The starting design is a nanobody modelled against a pentapeptide repeat-containing protein from Eubacteriales, possibly a single domain of it. All three CDRs rest on a patch of target strands and neighbouring loops. Every structure and binding outcome here comes from computation, with nothing measured.

Target sequence: MNQEEFEKKLLEGVKDFRKCNFKRMEIIEKDLSGCNFEQASFEFCKFESLNLRELCMRGANLYCCNLSRLKVNGGDWRGVRIADSRMSEKRENRWTDFPRPLDFESQIQKCDFKNVNIQMCNIHSHIMNCVFQNVDFEHSDLRRSHFWQVMIKNSKMQRVNLQEMSFTGTITNSLLRESDFRASLIQNSYINKCDMLGGRYRNALIRNVKMERDAIDRSFELAIKENIRYQNVENKGAILREL

Starting nanobody: QVQLQESGGGLVAAGGSLRLSCAASGNTDRINVMGWYRQAPGKERELVASIILSGITKYADSVKGRFTISRDNAKNTVYLAMASLKPEDTAVYYCAAILFGSAYYDPSNPASYAYWGQGTQVTVSS

Structure prediction before any mutation:
């Protein structure tokens, strides 16, 4: 589907875009209310300045897409895959793919996600200046994603794969139980009222972080800790030694 | 909407101390950075100090070692403890906040701050 076809269908009130393929589309300030993009494919697309209510993105694929200034409220995003060329480099000879255009990186910036189901997703992206509120990430794979200036609150993040990710920002009043933080970096962050029991922390680096009213157990002992401040943390057996 | 209210300004002799407070009210849950700016007569507004939720601070060179910024995240309040005050510290002091999701994020750039207080006068006499 090309740009002109898509815009015409939107004007005609078409809502069903399941399994459609979109390449190099620019979806800017359009009304997508009630649209169904289940199993749709987006390659090198730009989504900008959209208010998205109850959008169905179940099983959609986003490759090297730019999501900017989106306000997402509700909707089913379960099984979404978001990837870019960095994922391709893990599967292919790096020299055969070099050089790549800079516009094929996945970016999610200045977005507000509220009341969204993002379970069982595979997301590898740069996520910058975003807010996630009452979002369900359970069982998602967020490995190697980069979170910069991100707020996550009132969210479900149990059993999430966060290996090799990086994070700056805040996580508040959220469930992180049994999530995998191995080889991740959390820095310059505030973690508050979070359940972090049963996680995996080998080679995780937690640096310049304040933790307040969180719950931790012995699993947290394996994290490498530099300049952490603890206040009213519920400690179920972790030995917390200053380095 | 966020409202910022400064307090604690006043007149003090050189070498003295003051403690400023700024309480945030309203929809405060998205506040990331809180900072103090000052504006002396005839000068542009300049950063004095800033602090993020994790407690990491930044200070202007002119106040390092004399001023201490701190914050109480539970009370949404930021403090500026000023010691060894000099006449050149005389200015209107403004509290300001940067939110998560802001288009700009640079504590040294006034354009990054979405909300500002009304200001409180600090006067240091010789």
């Amino acid at each position: 589907m090309n740009q002109e076809e898509f815009e015409k269908k939107l004007l005609e009130g078409v809502k069903d875009f399941r399994k459609c393929n979109f390449k190099r589309m620019e979806i800017i300030e359009k009304d997508l209310s009630g649209c169904n993009f289940e199993q749709a494919s987006f390659e090198f697309c730009k989504f900008e300045s959209l208010n998205l209510r109850e959008l169905c993105m179940r099983g959609a694929n986003l490759y090297c897409c730019n999501l900017s200034r989106l306000k997402v409220n509700g909707g089913d995003w379960r099984g979404v895959r978001i990837a870019d060329s960095r994922m391709s480099e893990k599967r292919e000879n790096r020299w055969t793919d070099f050089p790549r255009p800079l516009d094929f990186e996945s970016q999610i910036q200045k977005c507000d996600f509220k009341n969204v189901n993002i379970q069982m997703c595979n997301i590898h992206s740069h996520i910058m200046n975003c807010v996630f509120q009452n979002v369900d990430f359970e069982h998602s794979d967020l490995r190697r994603s980069h979170f910069w200036q991100v707020m996550i609150k009132n969210s479900k993040m149990q059993r999430v794969n966060l290996q090799e990710m990086s994070f700056t920002g805040t996580i508040t009043n959220s469930l992180l139980r049994e999530s995998d933080f191995r080889a991740s970096l959390i820095q310059n962050s505030y973690i508050n009222k979070c359940d972090m029991l049963g996680g995996r922390y080998r080679n995780a680096l937690i640096r310049n972080v304040k933790m307040e009213r969180d719950a931790i157990d012995r699993s947290f002992e394996l994290a490498i800790k530099e300049n952490i401040r603890y206040q009213n943390v519920e400690n179920k057996g972790a030995i917390l030694r200053e380095l | 909407q966020v409202q910022l209210q400064e307090s604690g300004g006043g007149l003090v002799a050189a070498g003295g101390s003051l403690r400023l407070s700024c309480a945030a009210s309203g929809n405060t849950d998205r506040i990331n950075v809180m900072g103090w700016y000052r504006q002396a007569p005839g000068k542009e507004r300049e950063l004095v100090a800033s602090i993020i939720l994790s407690g990491i601070t930044k200070y202007a060179d002119s106040v390092k070692g004399r001023f201490t910024i701190s914050r109480d995240n539970a009370k949404n309040t930021v403090y500026l403890a000023m010691a060894s005050l000099k006449p050149e510290d005389t200015a209107v002091y403004y509290c300001a906040a940067i939110l998560f999701g802001s288009a700009y994020y640079d504590p040294s750039n006034p354009a990054s701050y979405a909300y500002w207080g009304q200001g409180t006068q600090v006067t240091v006499s010789s």

Residues are numbered sequentially along each chain, not by an antibody scheme. In CDR1, Asp29 forms a salt bridge with target Lys153, Arg30 forms one with Asp112 while lying across Val131 and Met151, and Asn32 hydrogen-bonds to Gln149. In CDR2, Ile52 meets target Asn188, Leu53 meets Thr170 and Tyr190, Ser54 meets Ser189, and Ile56 meets Asn208. Framework Asn73 also leans on target Tyr190. In CDR3, Phe100 sits against target Gln149, Val150, Met151, Gly169 and Thr170, while Tyr105 touches Trp148 and hydrogen-bonds to Gln149.

Each variant mutates the parent, meaning the best nanobody so far.

Ile56Leu in CDR2 and Tyr105His in CDR3 together improve predicted binding. Leu56 leaves target Asn208 and only grazes Asn188. His105 gives up target Trp148, but its smaller polar ring still rests on Gln149 and hydrogen-bonds to it. The Asn208 and Trp148 contacts therefore seem dispensable, though their loss does not explain the gain, and neither mutation can be credited alone. This variant becomes the parent.

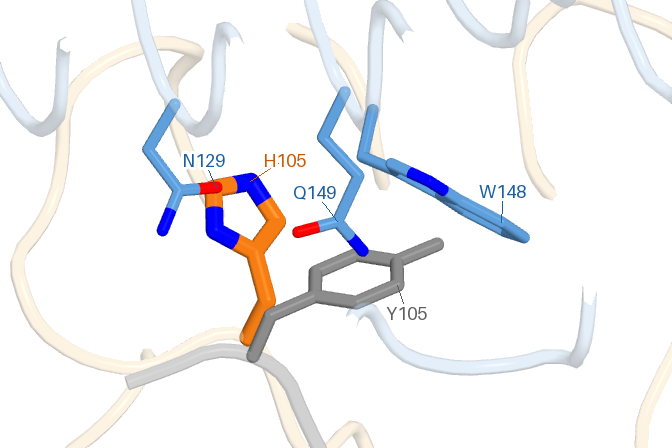
Tyr105His near target Asn129, Trp148 and Gln149, with the old side chain gray, the new one orange and target residues blue. In every panel, a dashed line is a polar contact in that particular model; the description keeps to bonds found in a majority of the models.

With Arg30Tyr, Leu53Thr and Phe100Ile, predicted binding is sharply reduced. The model cannot place this variant with confidence, so only the old contacts offer clues. Tyrosine lacks the charge that pairs with target Asp112, threonine offers Tyr190 less hydrocarbon than leucine does, and isoleucine removes the flat ring beside Met151. Any of these could be responsible, and the parent stays.

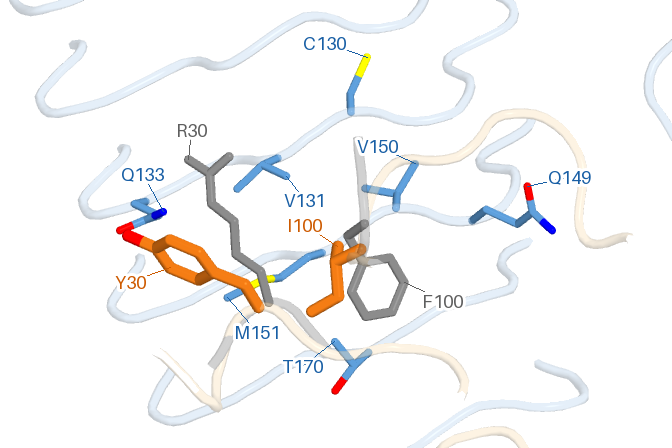
Phe100Ile and Arg30Tyr laid onto the parent's pose, near target Val131, Gln133, Gln149, Met151 and Thr170.

Gly101Ala in CDR3 is predicted to diminish binding greatly. The glycine only brushes target Asn129 and Val131, yet adding a methyl group leaves no reliable pose. There may be no room for a side chain, or the loop may need backbone angles that only glycine adopts easily. Gly101 is retained.

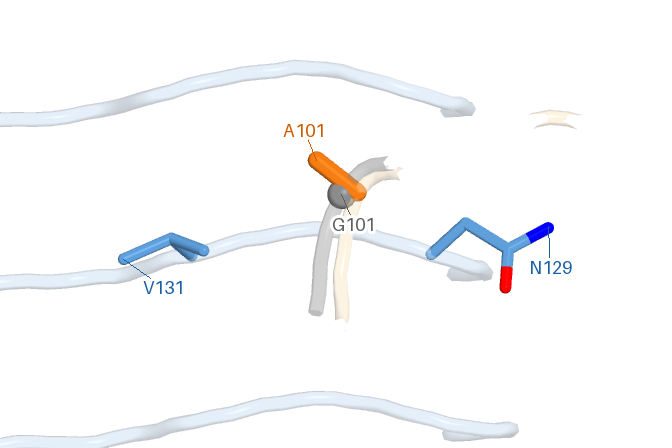
Gly101Ala beside target Asn129 and Val131.

Arg30Asn in CDR1 also causes a large drop in predicted binding, and the placement becomes uncertain. Arginine lays its long stem over target Val131 and Met151 and brings a positive charge to Asp112. Asparagine is short and neutral, so it probably does neither job. The parent keeps its arginine.

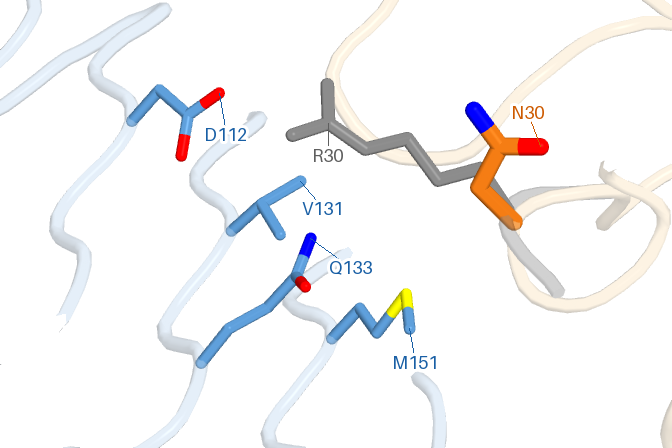
Arg30Asn laid onto the parent's pose, near target Asp112, Val131, Gln133 and Met151.

For Leu53Lys with Phe100Trp, predicted binding is much reduced. No trustworthy complex emerges. Lysine puts a charge where leucine lay against target Thr170 and Tyr190, and tryptophan may be too broad for the space between Gln149, Met151 and Gly169. Their effects cannot be separated, and both are discarded.

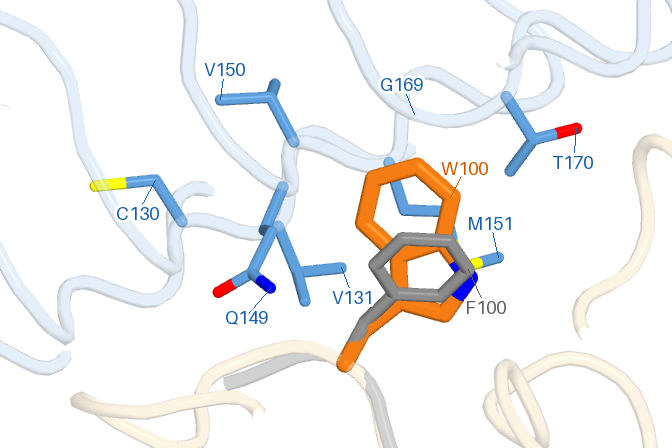
Phe100Trp laid onto the parent's pose, among target Val131, Gln149, Val150, Met151, Gly169 and Thr170.

Tyr104Asp in CDR3 is predicted to boost binding. Neither residue makes a lasting contact with the target, although the nanobody's neighbouring Ala103 now settles against target Lys110. The effect may be indirect, through the shape of the loop or a longer-range attraction between aspartate and that lysine. Asp104 is carried forward.

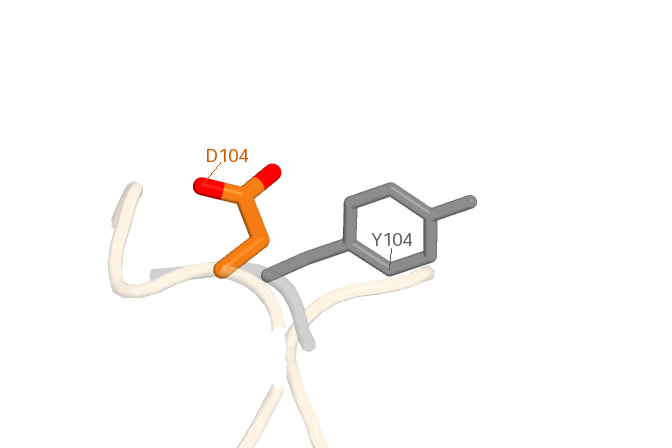
Tyr104Asp, with no target residue close enough to be drawn.

Phe100Tyr improves predicted binding. The ring keeps its place against target Gln149, Val150, Met151, Gly169 and Thr170, and the residue now hydrogen-bonds to both the backbone and the side chain of Thr170. The added hydroxyl probably accounts for the gain, since it finds polar partners without disturbing the ring's fit. Nanobody Ala103 loses its close contact with target Lys110, but the variant still becomes the parent.

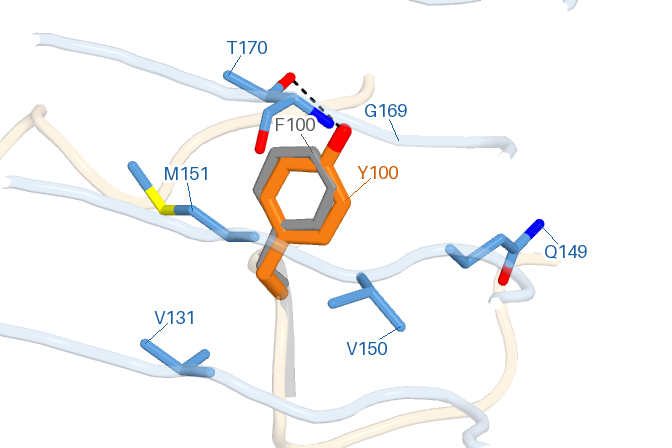
Phe100Tyr among target Val131, Gln149, Val150, Met151, Gly169 and Thr170.

Predicted binding falls steeply with Ser54Tyr in CDR2. In the parent, this serine nestles against target Asn188 and Ser189, and its backbone hydrogen-bonds to Arg229. The variant has no dependable pose, perhaps because a bulky ring prevents so close an approach. Serine stays.

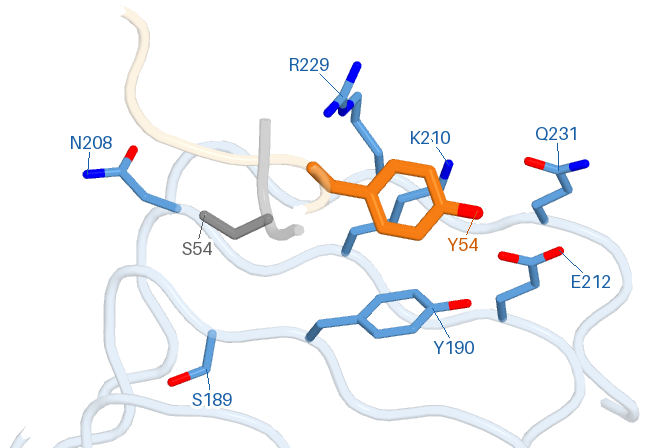
Ser54Tyr laid onto the parent's pose, near target Ser189, Tyr190, Asn208, Lys210 and Arg229.

Leu53His, also in CDR2, is predicted to diminish binding severely. Leucine covers target Thr170 and the ring of Tyr190, whereas with histidine the model finds no convincing arrangement. A branched, nonpolar side chain seems to suit this surface better than a polar ring. That fits the earlier variants with threonine and lysine here, although both carried other mutations. The parent is unchanged.

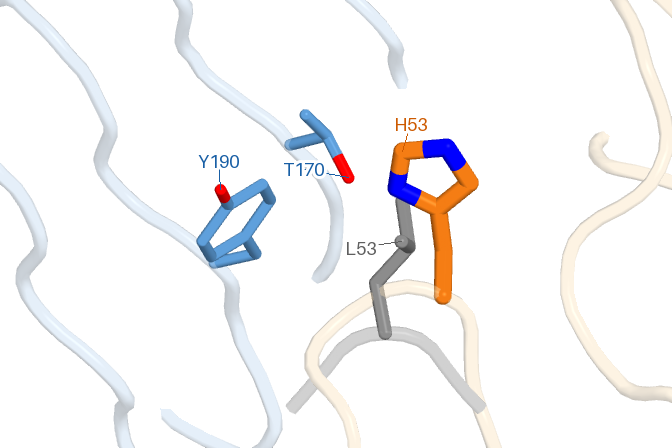
Leu53His beside target Thr170 and Tyr190.

Gly101Asn strongly reduces predicted binding. The glycine lies just within reach of target Lys110, Asn129 and Val131, but a side chain able to hydrogen-bond fares no better than alanine did, and the pose is again unresolved. This points to space or backbone geometry more than polarity. The mutation is dropped.

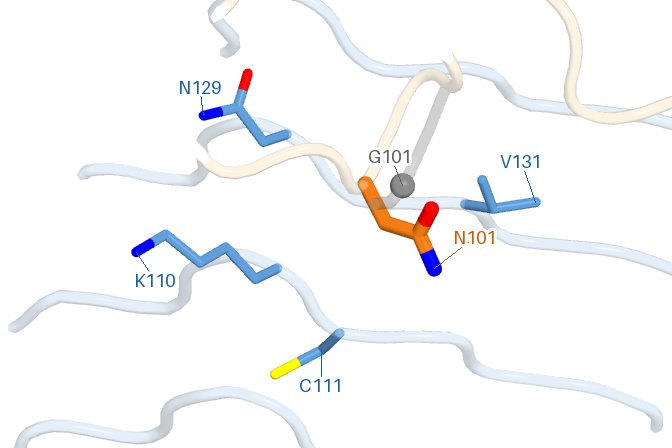
Gly101Asn near target Lys110, Cys111, Asn129 and Val131.

When Ile52Asp, Tyr100Trp and Gly101Leu are combined, predicted binding is greatly reduced. The modelled complex is too uncertain to read. Aspartate adds a charge where isoleucine skimmed target Asn188, tryptophan removes the hydroxyl near Thr170, and leucine adds bulk where even alanine was costly. Losing the glycine could be enough, so little is learned about the other two mutations. None is kept.

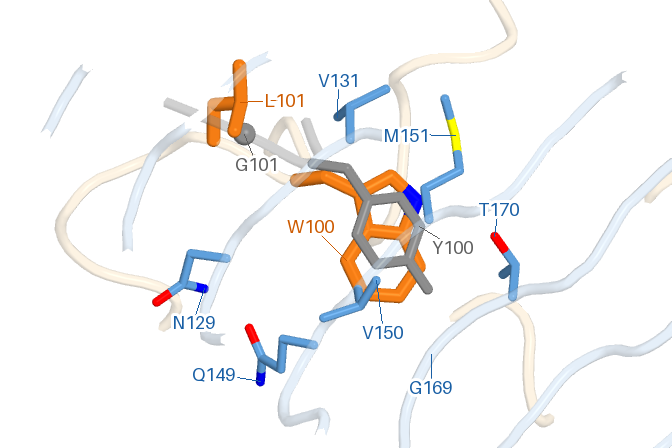
Tyr100Trp and Gly101Leu near target Asn129, Val131, Gln149, Met151 and Thr170.

Gly101Ser with Asp104Tyr leaves predicted binding far below the parent's. Both original residues lightly touch target Asn129, and the variant has no well-defined placement. It undoes the earlier favorable change at position 104 and again gives position 101 a side chain. The latter is the likelier cause, since earlier parents tolerated Tyr104. The parent stands.

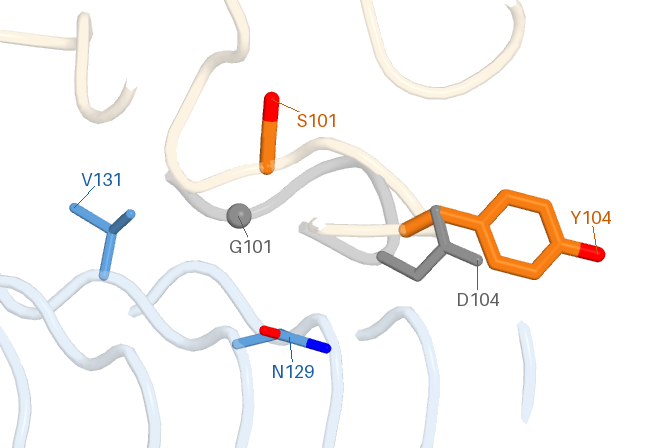
Gly101Ser and Asp104Tyr laid onto the parent's pose, near target Asn129 and Val131.

Ile52Pro and Lys58Asn in CDR2, together with Ala103Ser in CDR3, are predicted to boost binding. Pro52 loses isoleucine's faint contact with target Asn188, and position 58 has no persistent contact before or after. Ser103 brushes target Lys110 as well as Asn129, which alanine already reached. These small shifts do not explain the gain. Proline might stiffen CDR2, but no variant isolates it. All three mutations enter the parent.

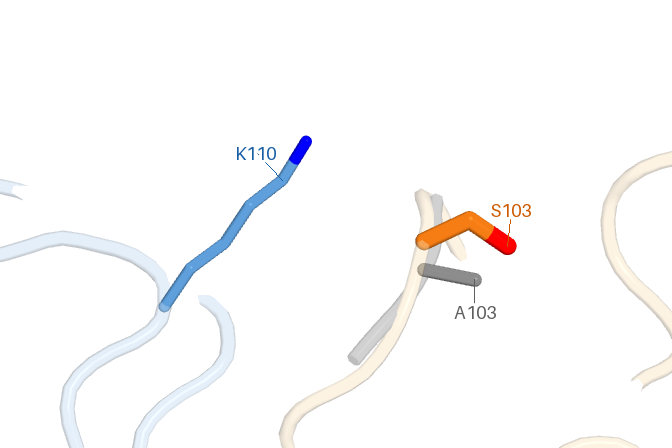
Ala103Ser beside target Lys110.

With Ala111Ser in CDR3, predicted binding is essentially unchanged. Neither side chain stays in contact with the target. Elsewhere, the backbone hydrogen bond from nanobody Ser54 to target Arg229 disappears, suggesting that this bond alone is not decisive. The parent keeps Ala111.

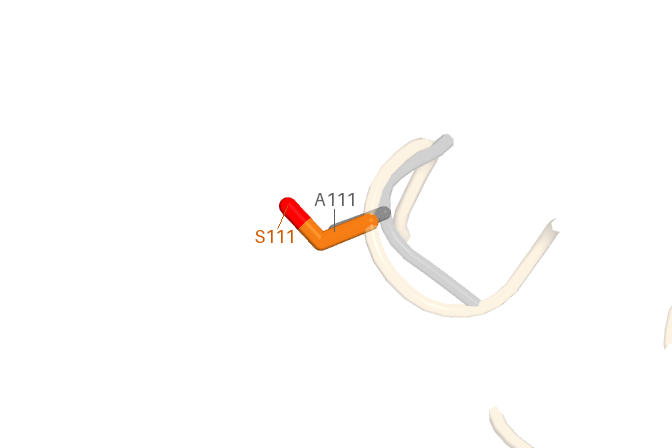
Ala111Ser, with no target residue near enough to be drawn.

The best design overall carries Ile52Pro, Ile56Leu, Lys58Asn, Phe100Tyr, Ala103Ser, Tyr104Asp and Tyr105His. Its predicted binding is greatly improved over the start, and its interface is modelled with confidence.

Final nanobody: QVQLQESGGGLVAAGGSLRLSCAASGNTDRINVMGWYRQAPGKERELVASIPLSGLTNYADSVKGRFTISRDNAKNTVYLAMASLKPEDTAVYYCAAILYGSSDHDPSNPASYAYWGQGTQVTVSS

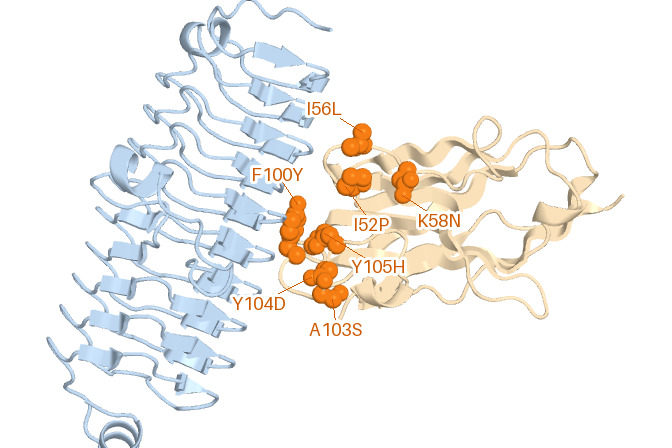
The whole final complex, with the target pale blue, the nanobody pale orange and side chains that differ from the start as orange spheres.

Against this target, the predictions favor a tyrosine at nanobody position 100, with its ring on target Gln149, Val150, Met151 and Gly169 and its hydroxyl by Thr170. They favor a long, positive arginine at 30 to reach target Asp112, a nonpolar leucine at 53 on Thr170 and Tyr190, a small serine at 54 by Asn188 and Ser189, and glycine at 101. Nanobody Asp29 on target Lys153, Asn73 on Tyr190 and His105 on Gln149 complete the interface, though the first two were never varied and the third changed only as part of a pair.

The changes to avoid are any side chain at 101, a short neutral residue at 30, a polar one at 53 and a bulky ring at 54. Isoleucine and tryptophan at 100 appear only in unfavorable combinations, so their own effects remain uncertain. The margins leave more freedom: the predictions prefer aspartate to tyrosine at 104 and accept changes at 52, 56, 58, 103 and 111.